Scientist: The target is a YolD-like family protein from Bacillaceae: MAHDRGSIKWTSLMIPEHVELLKRTWEELERKQKPMIDEQRQEEINVKLQMALKDALTVEIQYFENHDYHKVKGKIGNIDLQNKHIKIVDHCLPLENIIDVYVD

The starting binder is a nanobody, numbered sequentially along its chain: EVQLVESGGGLVQAGGSLRLSCAASGFISIFNDRTWYRQAPGKEREWVAAIDYNDVITYADSVKGRFTISRDNSKNTVYLQMNSLKPEDTAVYYCNVKSHQLLGPSPSYWGQGTQVTVSS

Colleague: All structures here are computed, and so is every verdict on whether binding rises, falls or holds.

Scientist: The first swap is P105T, in CDR3, where the binder's Pro105 has no steady target contact. Is the variant predicted to bind more tightly or more loosely?

Colleague: Neither. Thr105 also makes no lasting contact, which probably explains the tie. The starting design remains the template, our best so far.

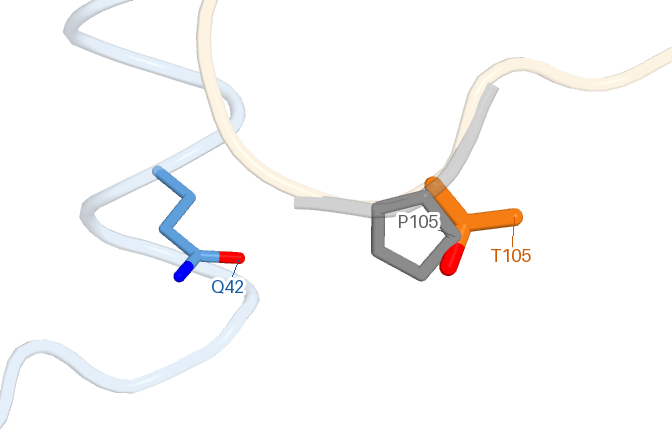
P105T near Gln42, with the old side chain gray, the new one orange and target residues blue. The close-ups each come from a single predicted structure, whose polar contacts are dashed; some don't hold up in repeat predictions, and the text doesn't count them.

Scientist: Leu103 rests against target Gln42 and Ile45, and its backbone hydrogen-bonds to Asn46. Is L103M expected to bind less well?

Colleague: Yes, less well. Met103 keeps those contacts and reaches target Ile98, but binder Phe31 loses target Leu53. Methionine's flexibility may cost more than its reach gains.

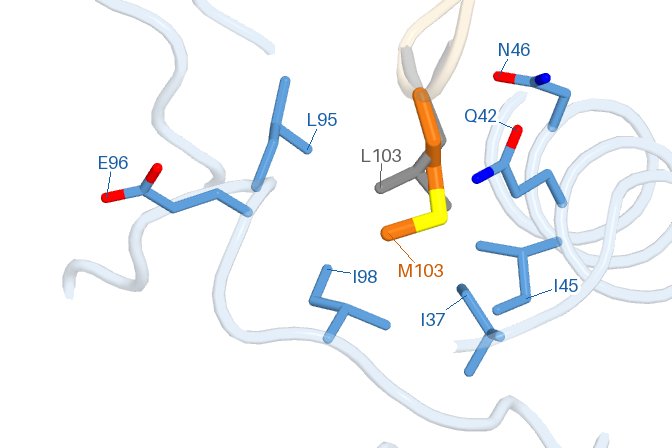
L103M among target Gln42, Ile45, Asn46, Leu95 and Ile98.

Scientist: In CDR1, Phe27 touches target Val47, while Ile30 lies against target Gln50 and makes a backbone hydrogen bond to it. Is predicted binding up, down or flat after F27M with I30Y?

Colleague: Down. Tyr30 keeps both Gln50 interactions, and binder Gln101 gains a backbone hydrogen bond with target Lys84, but Met27 finds no steady partner. Losing the ring may matter, though either swap could be responsible.

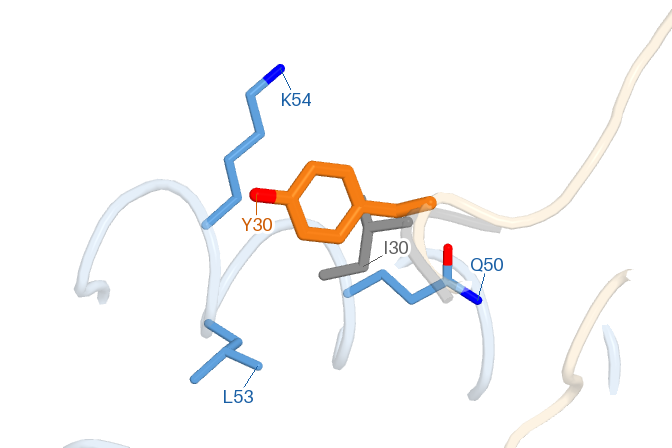
I30Y beside target Gln50, Leu53 and Lys54.

Scientist: Phe31 sits on target Leu53, Ile79 and Leu81. Which way, if any, would F31T move computed binding?

Colleague: Sharply downward. Thr31 only grazes target Gln50, Ile79 and Leu81, and binder Phe27, Ile30 and Leu102 each lose a contact. A small polar side chain seems unable to cover this hydrophobic patch and steady its neighbors.

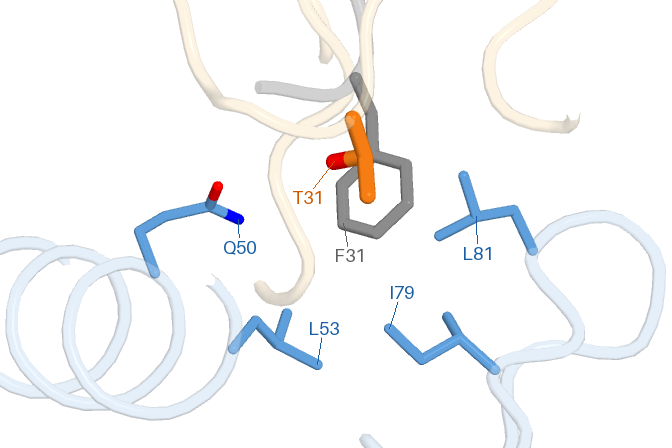
F31T facing target Gln50, Leu53, Ile79 and Leu81.

Scientist: Ser29 hydrogen-bonds to target Gln50. Leu102 contacts target Leu49, Gln50, Ile79, Leu81 and Leu95, with a backbone hydrogen bond to Asn46. Is S29T with L102N tighter or looser in the model?

Colleague: Looser. Asn102 hydrogen-bonds to Asn46 but packs only against Leu95. The binder shifts, bringing CDR1 toward target Glu43, which Thr29 brushes. An amide probably suits that greasy site poorly, although the swaps aren't separated.

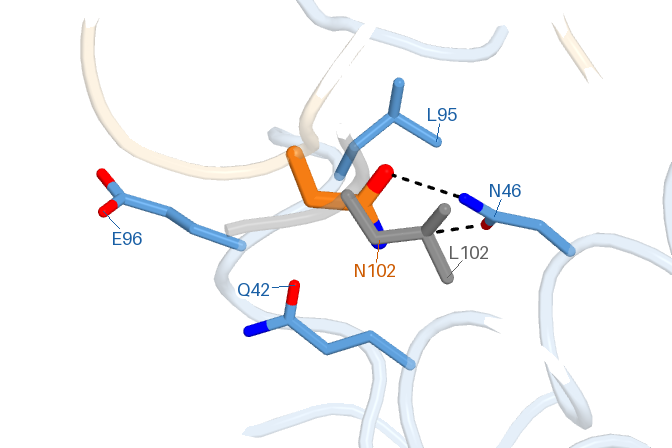
L102N near target Asn46 and Leu95, with the old binder overlaid on the new pose.

Scientist: Back to Leu103, on target Gln42, Ile45 and Asn46, and the contact-free Pro105. Does L103I with P105Q weaken predicted binding?

Colleague: No, it's about as good. Ile103 preserves leucine's contacts and adds target Leu95, while Gln105 stays unengaged. One branched hydrophobic residue apparently substitutes for another. The template is unchanged.

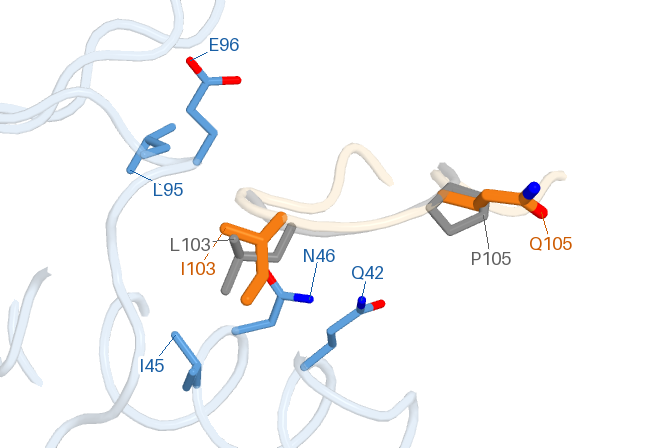
L103I and P105Q with target Gln42, Ile45, Asn46 and Leu95.

Scientist: Ile30 holds target Gln50, and Phe31 covers target Leu53, Ile79 and Leu81. Up, down or flat after I30T with F31L?

Colleague: Far down, by prediction. Thr30 touches target Lys54 but loses Gln50, hydrogen bond included, and Leu31 misses Ile79. Binder Phe27 and Leu102 also shed contacts. Shrinking both side chains plausibly leaves this surface underfilled.

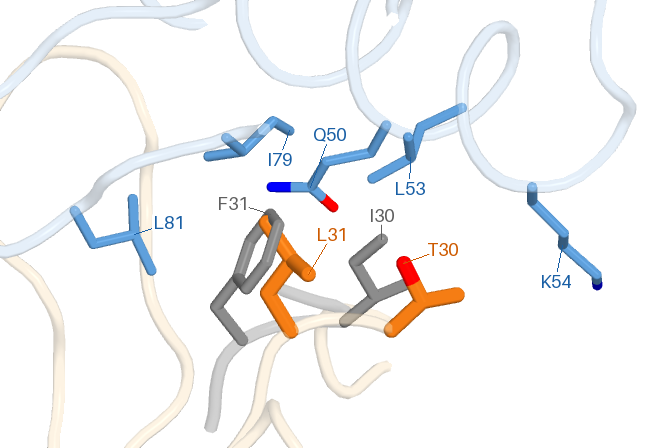
I30T and F31L against target Gln50, Leu53, Lys54, Ile79 and Leu81.

Scientist: Now S29G with L103F. Ser29 bonds to target Gln50, and Leu103 meets target Gln42, Ile45 and Asn46. Where does modelled binding move?

Colleague: Upward, so this becomes the template. Gly29 merely skims Gln50, which binder Phe27 and Phe31 now touch, while Ile30 shifts its packing toward target Lys54. Phe103 keeps Gln42 and Ile45 and adds Leu95, without the backbone bond to Asn46. Glycine may let CDR1 settle and the ring may fill more space, but neither earns the credit alone.

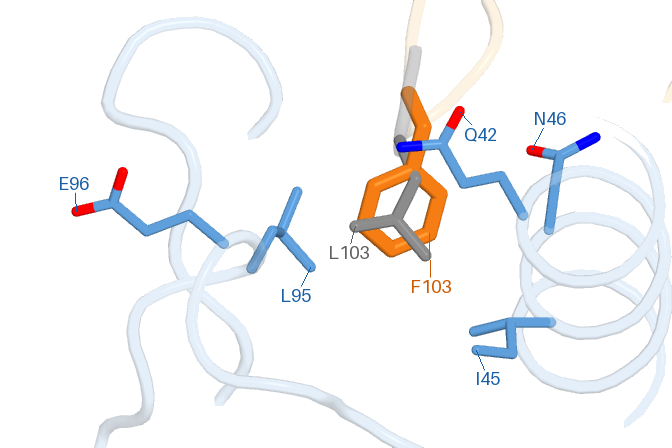
L103F among target Gln42, Ile45, Asn46 and Leu95.

Scientist: In this template, Leu102 contacts target Asn46, Leu49, Ile79 and Leu95, still with its backbone bond to Asn46. Should L102F bind more tightly or more loosely?

Colleague: More loosely, the prediction says. Phe102 adds target Gln50 and Leu81, and binder Phe103 gains a backbone bond to Asn46, but binder His100 loses its backbone bond to Gln50. The ring may crowd a site that leucine already fits.

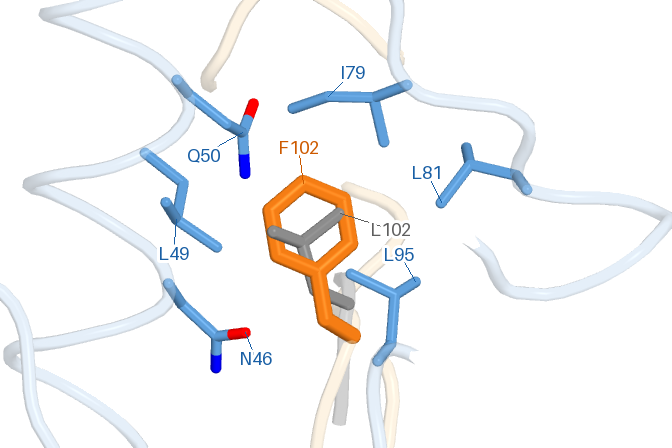
L102F surrounded by target Asn46, Leu49, Gln50, Ile79, Leu81 and Leu95.

Scientist: Phe103 lies across target Gln42, Ile45 and Leu95. Is F103P predicted to bind less well?

Colleague: Yes, much less well. Pro103 retains only Ile45, and binder Leu102 rearranges its contacts. Proline is probably too short for this patch, and it constrains the loop.

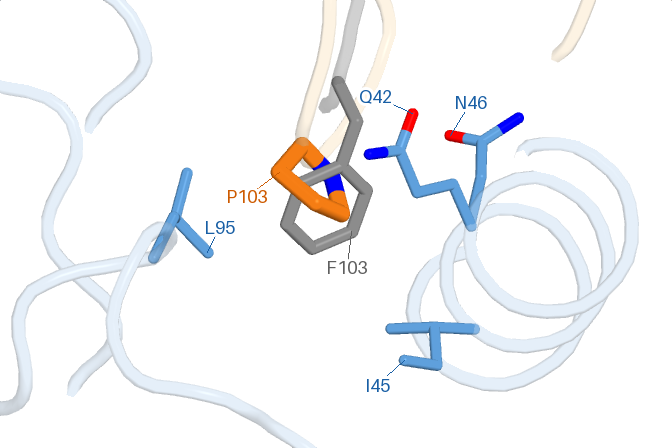
F103P beside target Gln42, Ile45, Asn46 and Leu95.

Scientist: Ile30 now touches target Leu53 and Lys54, keeping its backbone bond to Gln50. In CDR2, Tyr53 leans on target Leu81. Up, down or flat for I30Y with Y53L?

Colleague: Computed binding is far down. No reliable bound arrangement emerges, so contacts can't explain the drop or assign it to either swap.

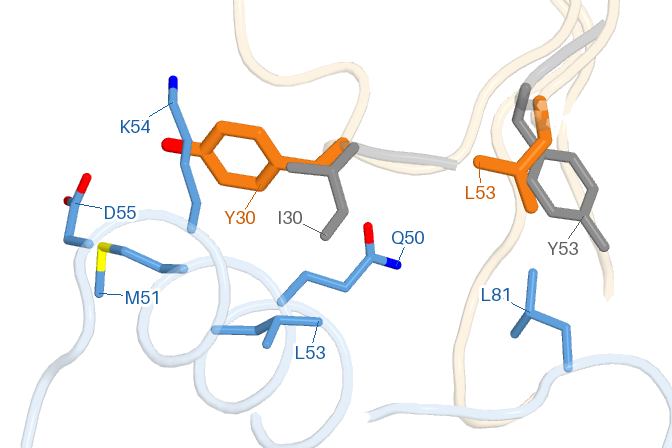
I30Y and Y53L near target Gln50, Leu53, Lys54 and Leu81, overlaid on the earlier design's pose.

Scientist: Gln101 in this template only brushes target Glu43, Asn46, Leu81 and Lys84. In what direction, if any, would Q101K move predicted binding?

Colleague: Upward. Lys101 forms a salt bridge with Glu43 and lies against Asn46. Its long, positively charged side chain likely turns a loose contact into a firm one. This is the new template, retaining Gly29 and Phe103.

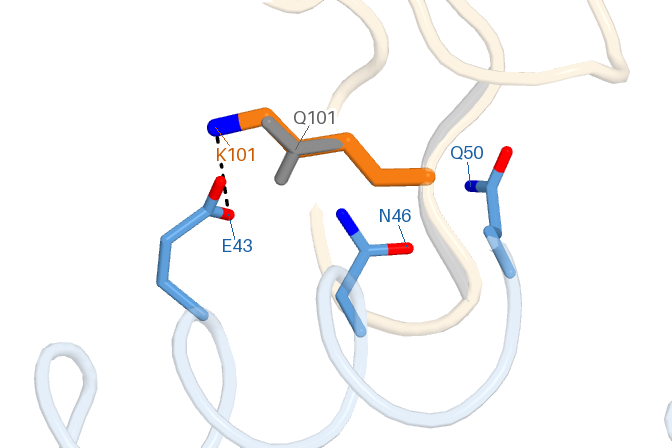
Q101K with target Glu43, Asn46 and Gln50.

Scientist: Phe27 rests on target Val47 and Gln50. Is F27W computed to be tighter or looser?

Colleague: Neither. Trp27 has the same partners, and binder Ile30 regains packing against Gln50. The larger ring seems tolerated without adding much, so Phe27 stays.

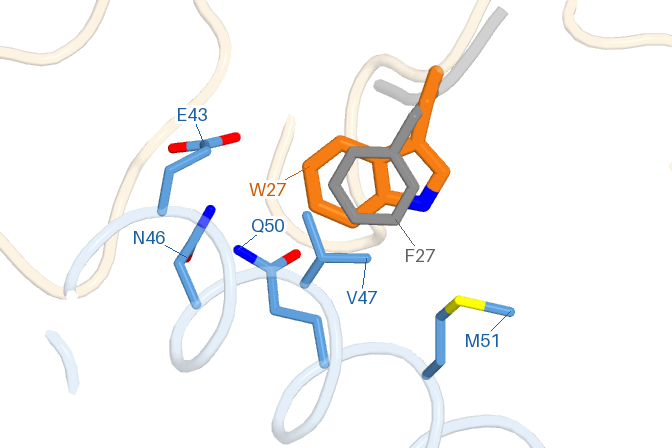
F27W near target Val47 and Gln50.

Scientist: Tyr53's only partner is target Leu81. Does Y53I bind less well in the model?

Colleague: Yes. Ile53 scarcely reaches Leu81, suggesting that tyrosine's length and broad ring matter more here than hydrophobicity alone.

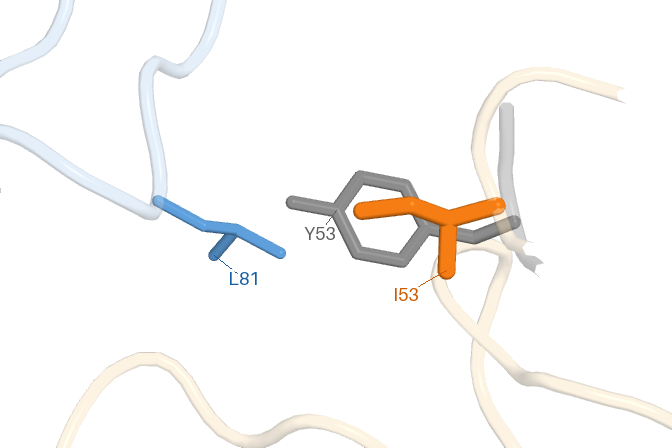
Y53I opposite target Leu81.

Scientist: Gly29 skims target Gln50, while Lys101 pairs with target Glu43 and touches Asn46. Is expected binding up, down or flat after G29S with K101M?

Colleague: Steeply down. Ser29 recovers its Gln50 hydrogen bond, but binder Phe27 and Phe31 lose Gln50, and Ile30 loses target Lys54. Met101 keeps Asn46 but cannot form the salt bridge. Both losses may contribute.

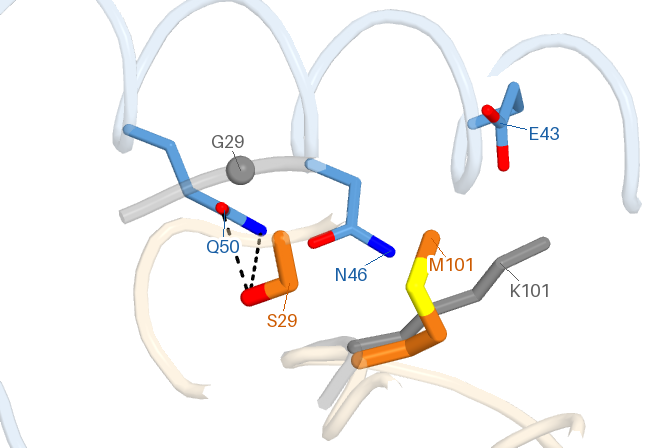
G29S and K101M with target Glu43, Asn46 and Gln50.

Scientist: From the same Gly29 by target Gln50 and Lys101 on target Glu43 and Asn46, where would G29T with K101P take predicted binding?

Colleague: A long way downward. Thr29 and binder Leu102 now press on Gln50, while binder Phe27 loses it. Pro101 only grazes target Asn46, Gln50 and Leu81. The missing charge, a stiffer loop or added bulk at 29 could each hurt.

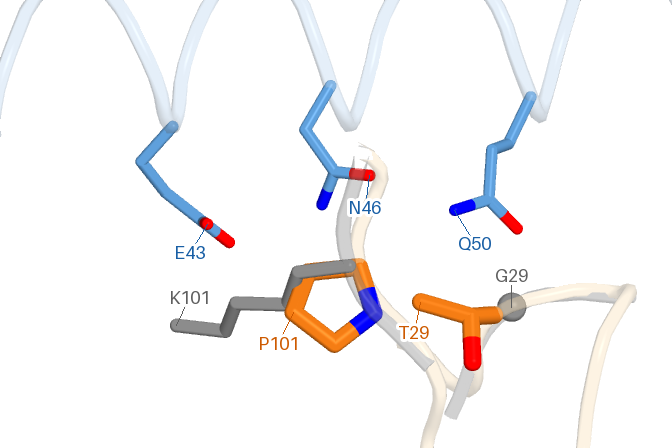
G29T and K101P with target Glu43, Asn46 and Gln50.

Scientist: And G29N with K101S, again replacing the glycine near target Gln50 and the lysine paired with target Glu43? Tighter or looser?

Colleague: Predicted to be far looser, with no dependable pose from which to read contacts. Serine cannot supply lysine's charge, but the effect of Asn29 remains entangled with that loss.

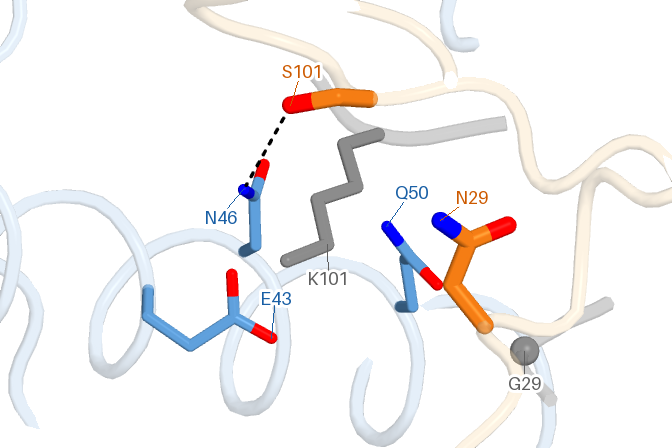
G29N and K101S with target Glu43, Asn46 and Gln50.

Scientist: Which design is best overall?

Colleague: The one carrying S29G, Q101K and L103F. It is predicted to bind far better than the starting nanobody, with a confidently modelled interface.

Its sequence is: EVQLVESGGGLVQAGGSLRLSCAASGFIGIFNDRTWYRQAPGKEREWVAAIDYNDVITYADSVKGRFTISRDNSKNTVYLQMNSLKPEDTAVYYCNVKSHKLFGPSPSYWGQGTQVTVSS

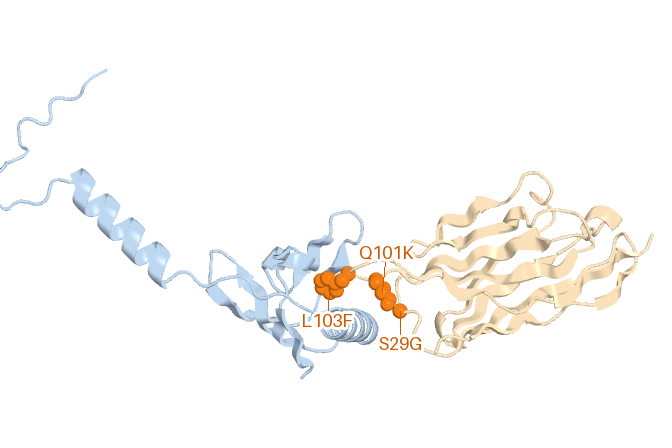
The final complex, with the target pale blue, the binder pale orange and the S29G, Q101K and L103F positions as orange spheres.

Scientist: So what does this target want from a binder?

Colleague: The predictions favor well-fitted hydrophobic packing with a salt bridge beside it. In CDR3, that means Lys101 opposite target Glu43, Leu102 against target Leu49, Ile79 and Leu95, and a substantial hydrophobic residue at 103 over target Gln42, Ile45 and Leu95. Phenylalanine serves there in the best design, though it arrived together with Gly29.

In the other loops, they favor Phe31 across target Leu53, Ile79 and Leu81, Tyr53 reaching Leu81, and phenylalanine or tryptophan at 27 on target Val47. Ile30 and His100 make backbone hydrogen bonds to target Gln50, as Leu102 does to Asn46. Position 105 seems to matter little.

They argue against shrinking residues 31 or 53, putting a ring at 102, or placing methionine or proline at 103. A polar residue at 102, replacing Ile30, and giving up Gly29 and Lys101 also look unfavorable, though that evidence comes only from paired swaps.